The target is the annelid PCNA-interacting partner, or possibly one domain of it: LKLYAEQLILSYLELLVNSRNELSLATVINVPDRDIDHQSFTHIKHEAAKRNLSIYQTILSFITRIRLGGKSYAPPSDNPLTNHIKGLSEFVDVLNKLHSILEE

The starting design is a 67-residue minibinder: MSRKKLAKIIAFIYDLLLEWGRRIKEKIKRRRRDDDDDDDDAEDDFDEFLYSLGKFYFKLAARIAAQ

Folding the sequences together gives this model.
């Protein structure tokens, strides 16, 4: 799939306006590259559906639990997000920075 | 949303995508040692992407500044 430059900027903006927009999230989650291929994203999407949460909330909850859990917490090996902690953390940091600008 | 906040947000996203593009161009340069013709076409397509990205960003920035 070839993404237009305009679509990338607009998708980040749309996701910032509506975090439940799964199409926009799918568009930008691996741009820049975060080692989250299509198959991995599909598994993450299914995990969110099982939890009855948006994809964004599922990712945020997962990364937040790791960050608050300290050295004693190990994420489940059967959770599809566990193989993507670095990339998902980077994605969360980008979105947190964008929300920080909004809240200034 | 204020104009200053919108300009900062768009600038941040642009910088993020531009840095990504710089890293991809560096990967393409390293792969040219392997003399792969497909890398030449990919570099041209990617240069068109970066041009479009800059064009769109500066168009938005100019519109925000004009208000």
């Amino acid at each position: 799939l070839k993404l237009y430059a305009e679509q990338l900027i607009l998708s980040y903006l749309e996701l910032l306006v509506n975090s439940r927009n799964e199409l926009s999230l799918a568009t930008v989650i691996n741009v820049p590259d975060r080692d989250i291929d299509h198959q991995s994203f599909t598994h993450i999407k299914h995990e969110a559906a099982k939890r009855n949460l948006s994809i964004y909330q599922t990712i945020l909850s997962f990364i937040t639990r790791i960050r608050l859990g300290g050295k004693s917490y190990a994420p489940p090996s059967d959770n599809p997000l566990t193989n993507h902690i670095k990339g998902l953390s980077e994605f969360v940091d980008v979105l947190n920075k964008l929300h920080s600008i909004l809240e200034e | 949303m204020s104009r200053k906040k919108l300009a900062k947000i768009i600038a941040f996203i642009y910088d993020l995508l531009l840095e990504w593009g710089r890293r991809i161009k560096e990967k393409i340069k390293r792969r040219r040692r392997d003399d792969d013709d497909d890398d030449d076409d990919a570099e041209d397509d990617f240069d068109e992407f970066l041009y479009s990205l800059g064009k769109f960003y500066f168009k938005l920035a100019a519109r925000i500044a004009a208000q």

The site is mostly helical. On the target, the stretch from Tyr4 to Leu16 and the stretch from Val94 to Leu102 offer a largely hydrophobic surface, bordered by Glu104 and by a loop holding Val31, Pro32 and Asp33. The binder meets it with two helices. All structures here are models, so every effect on binding is a prediction rather than a measurement.

## Mutant 1

Problem: Is W20E worth synthesizing if the goal is tighter binding?

Solution: No, it is predicted to bind far worse than the starting design. Trp20, on the binder's first helix, rests against the target's Val31, Pro32 and Asp33. With glutamate there, no reliable complex emerges. A small, charged side chain probably cannot cover this loop as the broad indole ring does.

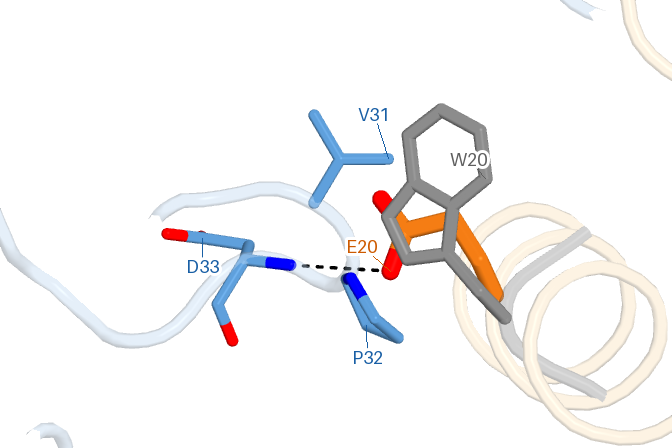
W20E beside target Val31, Pro32 and Asp33, with the old side chain gray, the new one orange and target residues blue. Here and below, any dashes link polar atoms that lie close in one sampled model; some don't hold up in repeat predictions, and the text doesn't count them.

## Mutant 2

Problem: Is M1L+L17K+L53I+F56I better, worse or the same for binding?

Solution: Much worse, by prediction, so the starting design remains the current lead. In that design, binder Met1 touches target Leu102, and binder Leu17 grazes the site. On the second helix, Leu53 contacts target Ala5 and Ile9, while Phe56 covers target Glu6, Ile9 and Leu10. The mutant's placement is uncertain. Charge near a hydrophobic surface or the lost ring could be responsible, but neither is tested alone.

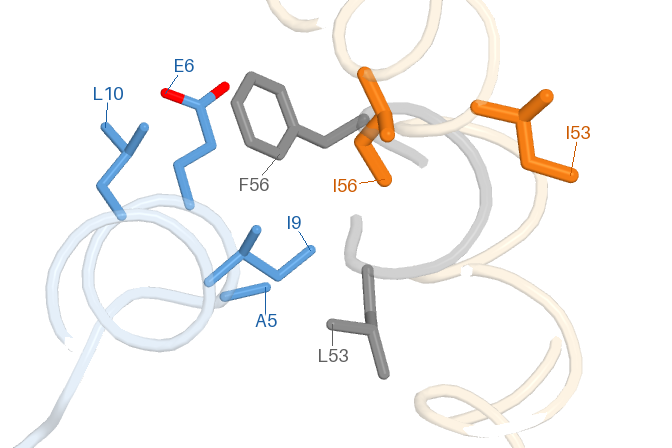
F56I and L53I, overlaid on the earlier design's pose, with target Ala5, Glu6, Ile9 and Leu10.

## Mutant 3

Problem: Where does K5R+F49L stand relative to the current lead?

Solution: Far behind in predicted binding. Binder Lys5 lies against target Leu102 and Glu104 and hydrogen-bonds to their backbone, while binder Phe49 sits on target Ala5 and Leu8. Both replacements keep the general chemistry, yet the mutant finds no convincing binding mode. The contacts do not explain why.

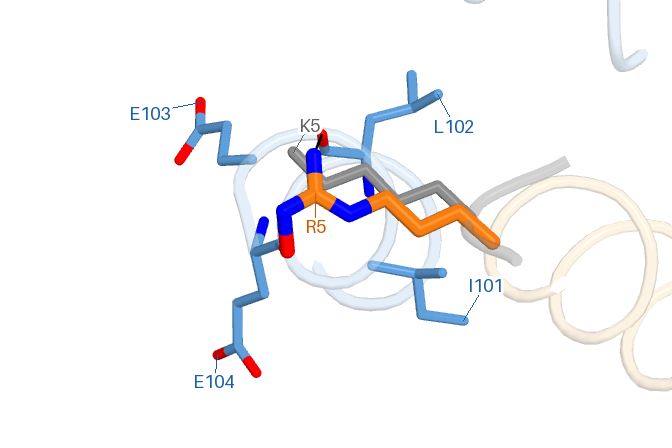
K5R with target Ile101, Leu102, Glu103 and Glu104.

## Mutant 4

Problem: Does M1S+K8R push affinity up or down?

Solution: Up, in the model, and this becomes the current lead. Serine at the binder's tip gives up methionine's contact with target Leu102. Binder Arg8, like the lysine before it, leans on target Ile101 and forms a salt bridge with Glu104. Arginine's broad charged group may suit that pairing, but the two replacements share the credit.

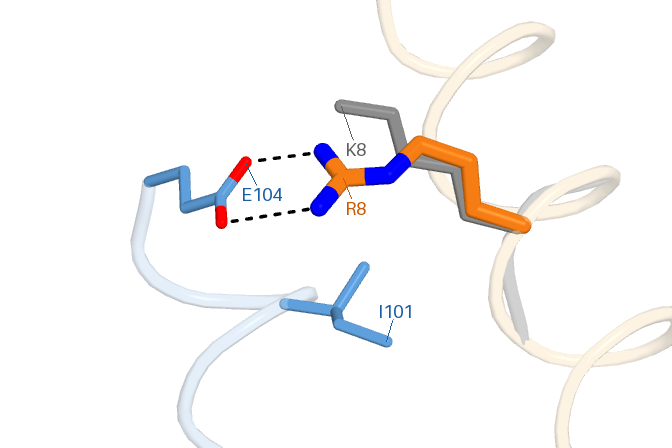
K8R with target Ile101 and Glu104.

## Mutant 5

Problem: Would W20E make this lead a better binder?

Solution: Probably not; predicted binding is far worse. Binder Trp20 covers target Val31 and Pro32. Glutamate reaches Pro32 and Asp33, hydrogen-bonding to the latter's backbone, but leaves Val31. Elsewhere, binder Leu17 gains target Leu8, while binder Ile10, Phe49 and Phe56 lose target Leu13, Leu3 and Leu10, respectively. One hydrogen bond seems poor payment for the lost nonpolar packing.

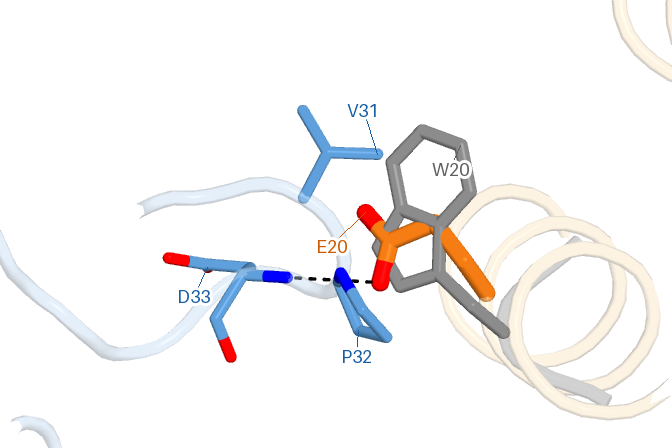
W20E with target Val31, Pro32 and Asp33.

## Mutant 6

Problem: Is S52D worth making for tighter binding?

Solution: Likely yes: it is predicted to bind better and becomes the current lead. On the binder's second helix, serine and aspartate alike only brush target Ala5. The added negative charge brings no new contact that accounts for the gain.

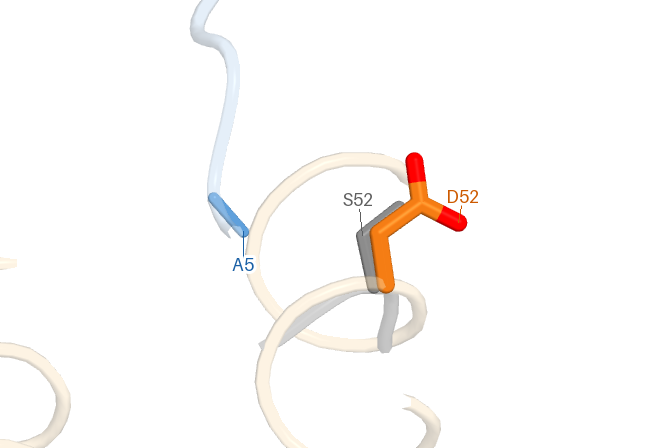
S52D with target Ala5.

## Mutant 7

Problem: Does E19N+D40K bind better, worse or the same?

Solution: Better, as computed, so both replacements carry forward. Neither position, one on each binder helix, holds a lasting contact with the target before or after. The pair makes the binder less negative, which might help its fold or its long-range electrostatics, though the contacts offer no explanation.

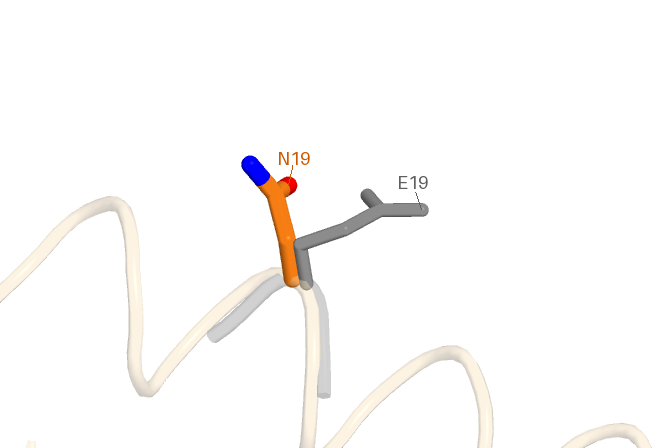
E19N, with no target residue close enough to draw.

## Mutant 8

Problem: How does I10A+F12Y+L17V+F56Y compare with the current lead?

Solution: Its predicted binding falls far behind, with no dependable docked structure. In the lead, binder Ile10 meets target Leu13, and binder Leu17 meets target Leu8. Binder Phe12 lies on target Lys97 and Leu98, and binder Phe56 on target Glu6, Ile9 and Leu10. Shrinking the aliphatic side chains may leave gaps, and the tyrosine hydroxyls may lack partners, but these effects cannot be separated.

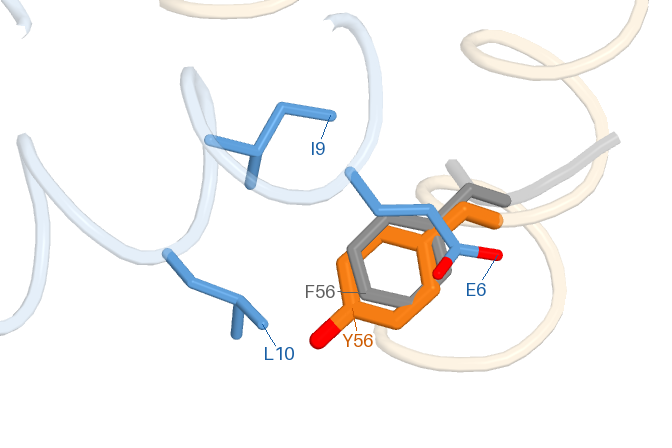
F56Y, overlaid on the earlier design's pose, with target Glu6, Ile9 and Leu10.

## Mutant 9

Problem: Which way does K5R+I10L+F46M+F49L move affinity?

Solution: Up, by prediction, and all four enter the current lead. Binder Arg5 keeps lysine's packing and backbone hydrogen bonds at target Leu102 and Glu104, and adds Ile101. Binder Leu49 contacts target Tyr4 and Ala5, where phenylalanine contacted Ala5 and Leu8. Binder position 10 leaves target Leu13 and just skims target Ile9, which binder Leu17 now packs against. Binder position 46 stays off the interface.

K5R+F49L fared badly in mutant 3, so its effect apparently depends on the surrounding sequence. No single replacement can claim this gain.

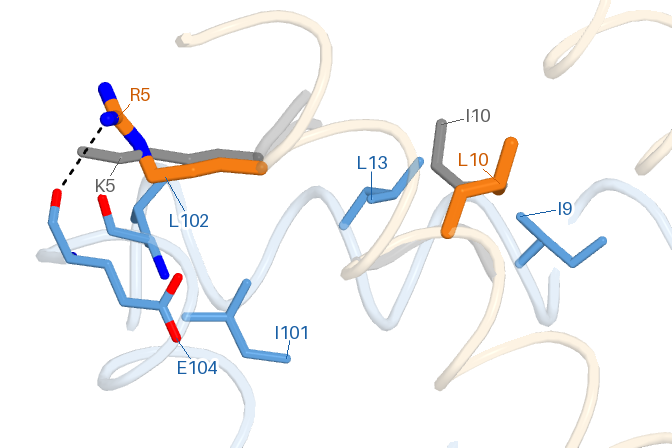
K5R and I10L with target Ile9, Leu13, Ile101, Leu102 and Glu104.

## Mutant 10

Problem: Would W20E+L50A improve the binder?

Solution: Probably not; it is expected to bind far worse. Binder Glu20 keeps target Pro32 and hydrogen-bonds to the Asp33 backbone, but again loses tryptophan's contact with Val31. Binder Ile9, Leu17 and Leu49 also let go of target Leu16, Ile9 and Tyr4, respectively. Binder position 50 has no stable target contact either way. Since W20E alone was costly twice, it is the likelier cause.

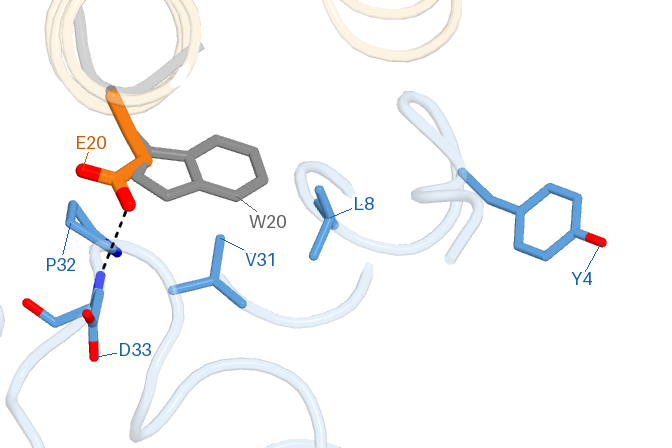
W20E with target Tyr4, Leu8, Val31, Pro32 and Asp33.

## Mutant 11

Problem: Does F12Y+W20I merit synthesis as a tighter binder?

Solution: No, predicted binding is much weaker, and the model cannot place it with confidence. The lead's Phe12 rests on target Lys97 and Leu98, and its Trp20 on target Val31 and Pro32. Isoleucine is hydrophobic but may be too short to span the loop. F12Y also appeared in mutant 8, so either replacement could be at fault.

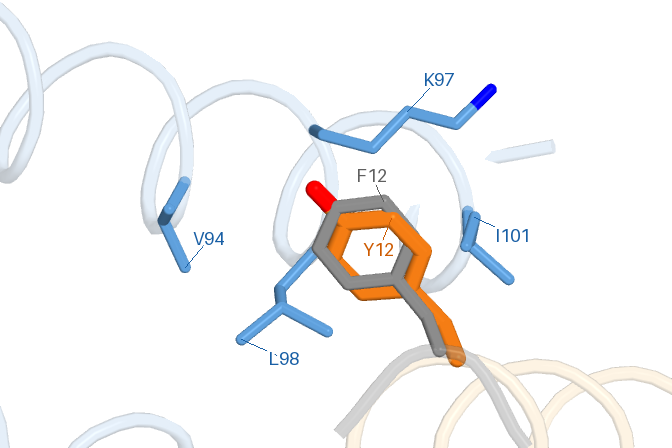
F12Y with target Val94, Lys97, Leu98 and Ile101.

## Mutant 12

Problem: Is I9V+K59R better, worse or the same?

Solution: About the same in predicted binding, so the lead stays. At binder position 9, the shorter valine keeps target Ile101 and Leu102 but loses Leu16. Binder Arg59 grazes target Glu6, where lysine had no steady partner. Target Ile101 gains binder Phe12 and loses binder Arg5, and binder Arg8 no longer sits near the like-charged target Lys97. These small shifts may cancel.

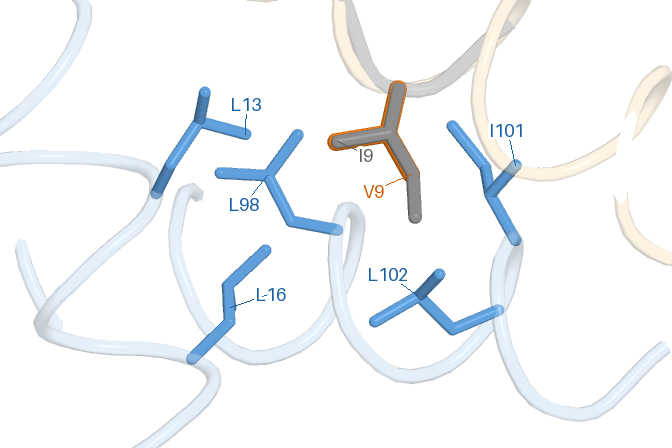
I9V with target Leu13, Leu16, Leu98, Ile101 and Leu102.

## Mutant 13

Problem: Where does L49H+L53M stand against the current lead?

Solution: Far behind, according to the prediction, and without a trustworthy pose. The lead's Leu49 covers target Tyr4 and Ala5, and its Leu53 covers target Ala5 and Ile9. Polar histidine may suit this nonpolar patch poorly, or flexible methionine may fit less snugly than leucine.

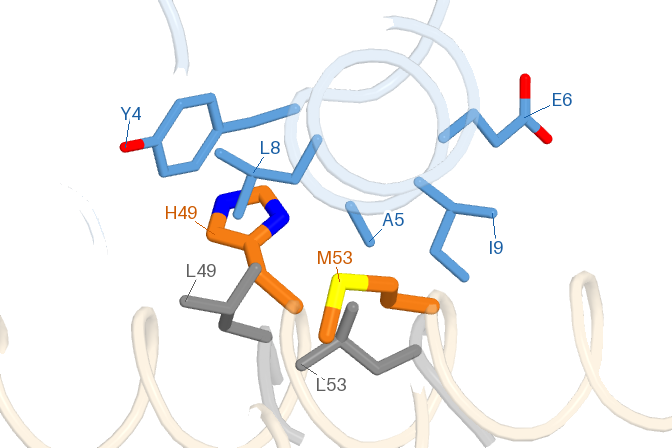
L49H and L53M, overlaid on the earlier design's pose, with target Tyr4, Ala5, Glu6, Leu8 and Ile9.

## Mutant 14

Problem: Does K59R alone raise or lower affinity?

Solution: Neither, it seems from the model, and it is not kept. Binder Arg59 forms a salt bridge with target Glu6 that lysine did not. An ion pair at the rim may gain little because water competes for both charges. This result also suggests that I9V was roughly neutral in mutant 12.

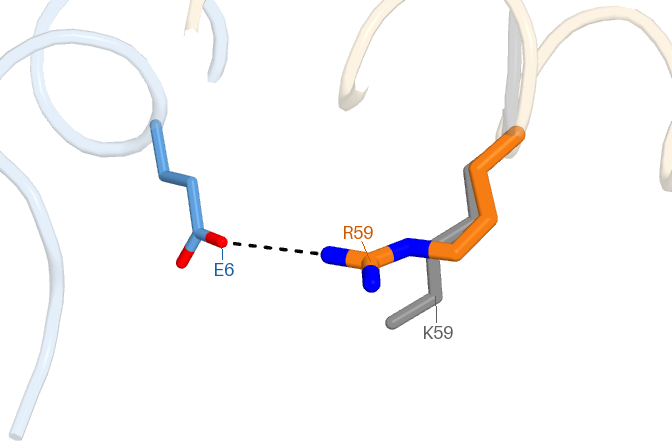
K59R with target Glu6.

## Mutant 15

Problem: Would R5Y+R8Y+L16I+F56W make the binder better?

Solution: Probably not; computed binding is far worse, with no settled arrangement on the target. The tyrosines replace binder Arg5, which hydrogen-bonds to the target backbone, and binder Arg8, which pairs with target Glu104. Binder Leu16 had fitted against target Tyr12, Pro32 and Val94, and binder Phe56 against target Glu6, Ile9 and Leu10. Lost charge, altered branching and added bulk are all plausible causes.

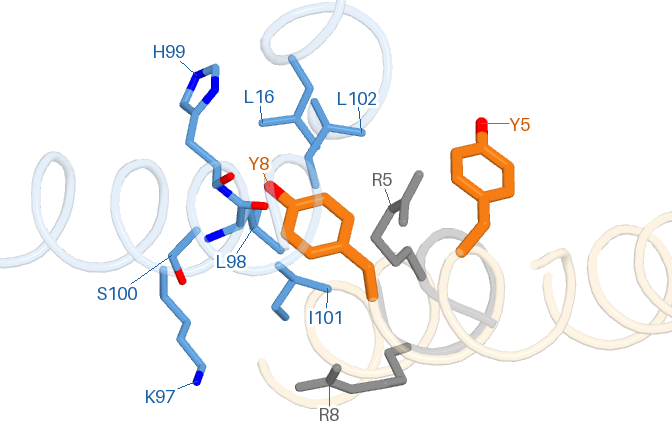
R5Y and R8Y, overlaid on the earlier design's pose, with target Leu16, Lys97, Leu98, Ile101 and Leu102.

## Mutant 16

Problem: Is R5Y+I9L+R23Y+I24L worth synthesizing for tighter binding?

Solution: No, it is predicted to bind much worse, and its position on the target is unresolved. The lead's Arg5 engages target Ile101, Leu102 and Glu104, and its Ile9 nestles against target Leu16, Ile101 and Leu102. Binder Arg23 and Ile24 only skim target Pro32 and Asp33, respectively. R5Y is shared with mutant 15, which casts suspicion on it without isolating it.

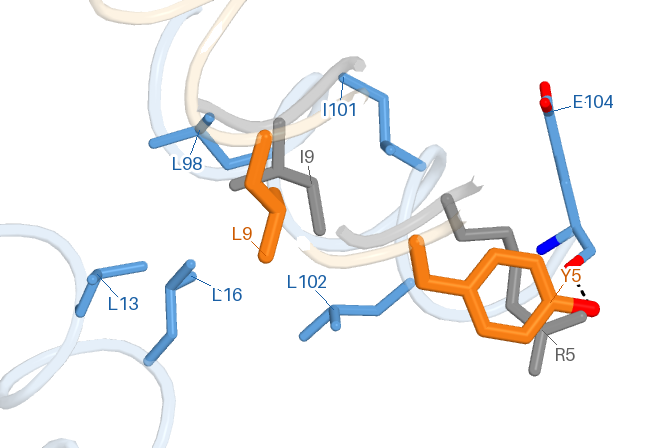
I9L and R5Y with target Leu13, Leu16, Leu98, Ile101, Leu102 and Glu104.

## Mutant 17

Problem: Does K55A leave binding better, worse or the same?

Solution: About the same, as modelled, and the lead is unchanged. Neither lysine nor alanine at this position on the binder's second helix engages the target steadily, so the charge seems dispensable.

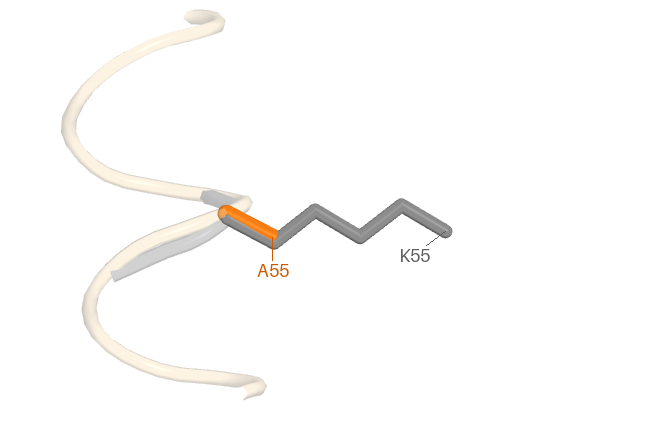
K55A, with no target residue close enough to draw.

## Mutant 18

Problem: Where does L18Y+A42H stand relative to the current lead?

Solution: Roughly level in predicted binding, so it is not adopted. Both binder positions lack lasting target contacts before and after, and the new rings presumably find nothing on the target to grip.

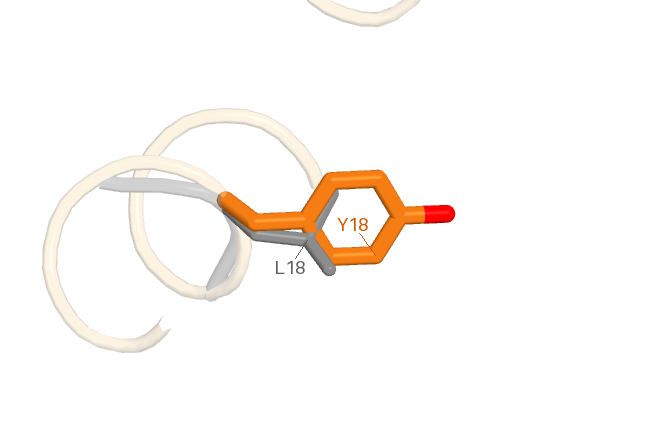
L18Y, with no target residue close enough to draw.

## The overall result

The best design is mutant 9, which differs from the start by M1S+K5R+K8R+I10L+E19N+D40K+F46M+F49L+S52D. It is predicted to bind far better than the starting design, and its modelled interface is confident.

Its sequence is: SSRKRLARILAFIYDLLLNWGRRIKEKIKRRRRDDDDDDKDAEDDMDELLYDLGKFYFKLAARIAAQ

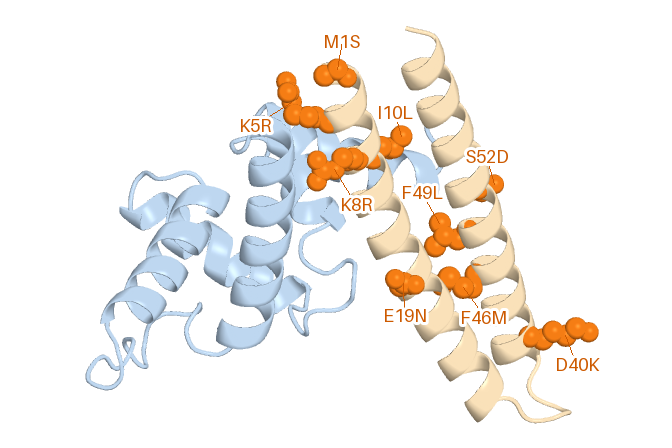
The final complex, with the target pale blue, the binder pale orange and side chains that differ from the start shown as orange spheres.

## What this target wants

The predictions favor a hydrophobic face on the binder's first helix: Ile9, Phe12, Ile13, Leu16 and Leu17, with valine apparently tolerated at position 9. Binder Ile13, never varied, sits centrally against target Ile9, Tyr12, Leu13 and Leu98. The clearest preference is for binder Trp20 over target Val31 and Pro32, where glutamate is heavily penalized each time.

Near target Ile101, Leu102 and Glu104, the models favor long, positive side chains at binder positions 5 and 8, both arginine in the best design. On the second helix, they favor nonpolar Leu49, Leu53 and Phe56 against the target's stretch from Tyr4 to Leu10.

The predictions argue against charge at binder position 20 and, less firmly because the replacements came in groups, against tyrosine at 5, 8 or 12, histidine at 49, and reshaping Leu53 or Phe56. An extra salt bridge to target Glu6 brings no computed benefit. Asp52 and the Asn19 and Lys40 pair are favored despite little or no target contact, so the binder's periphery also deserves testing.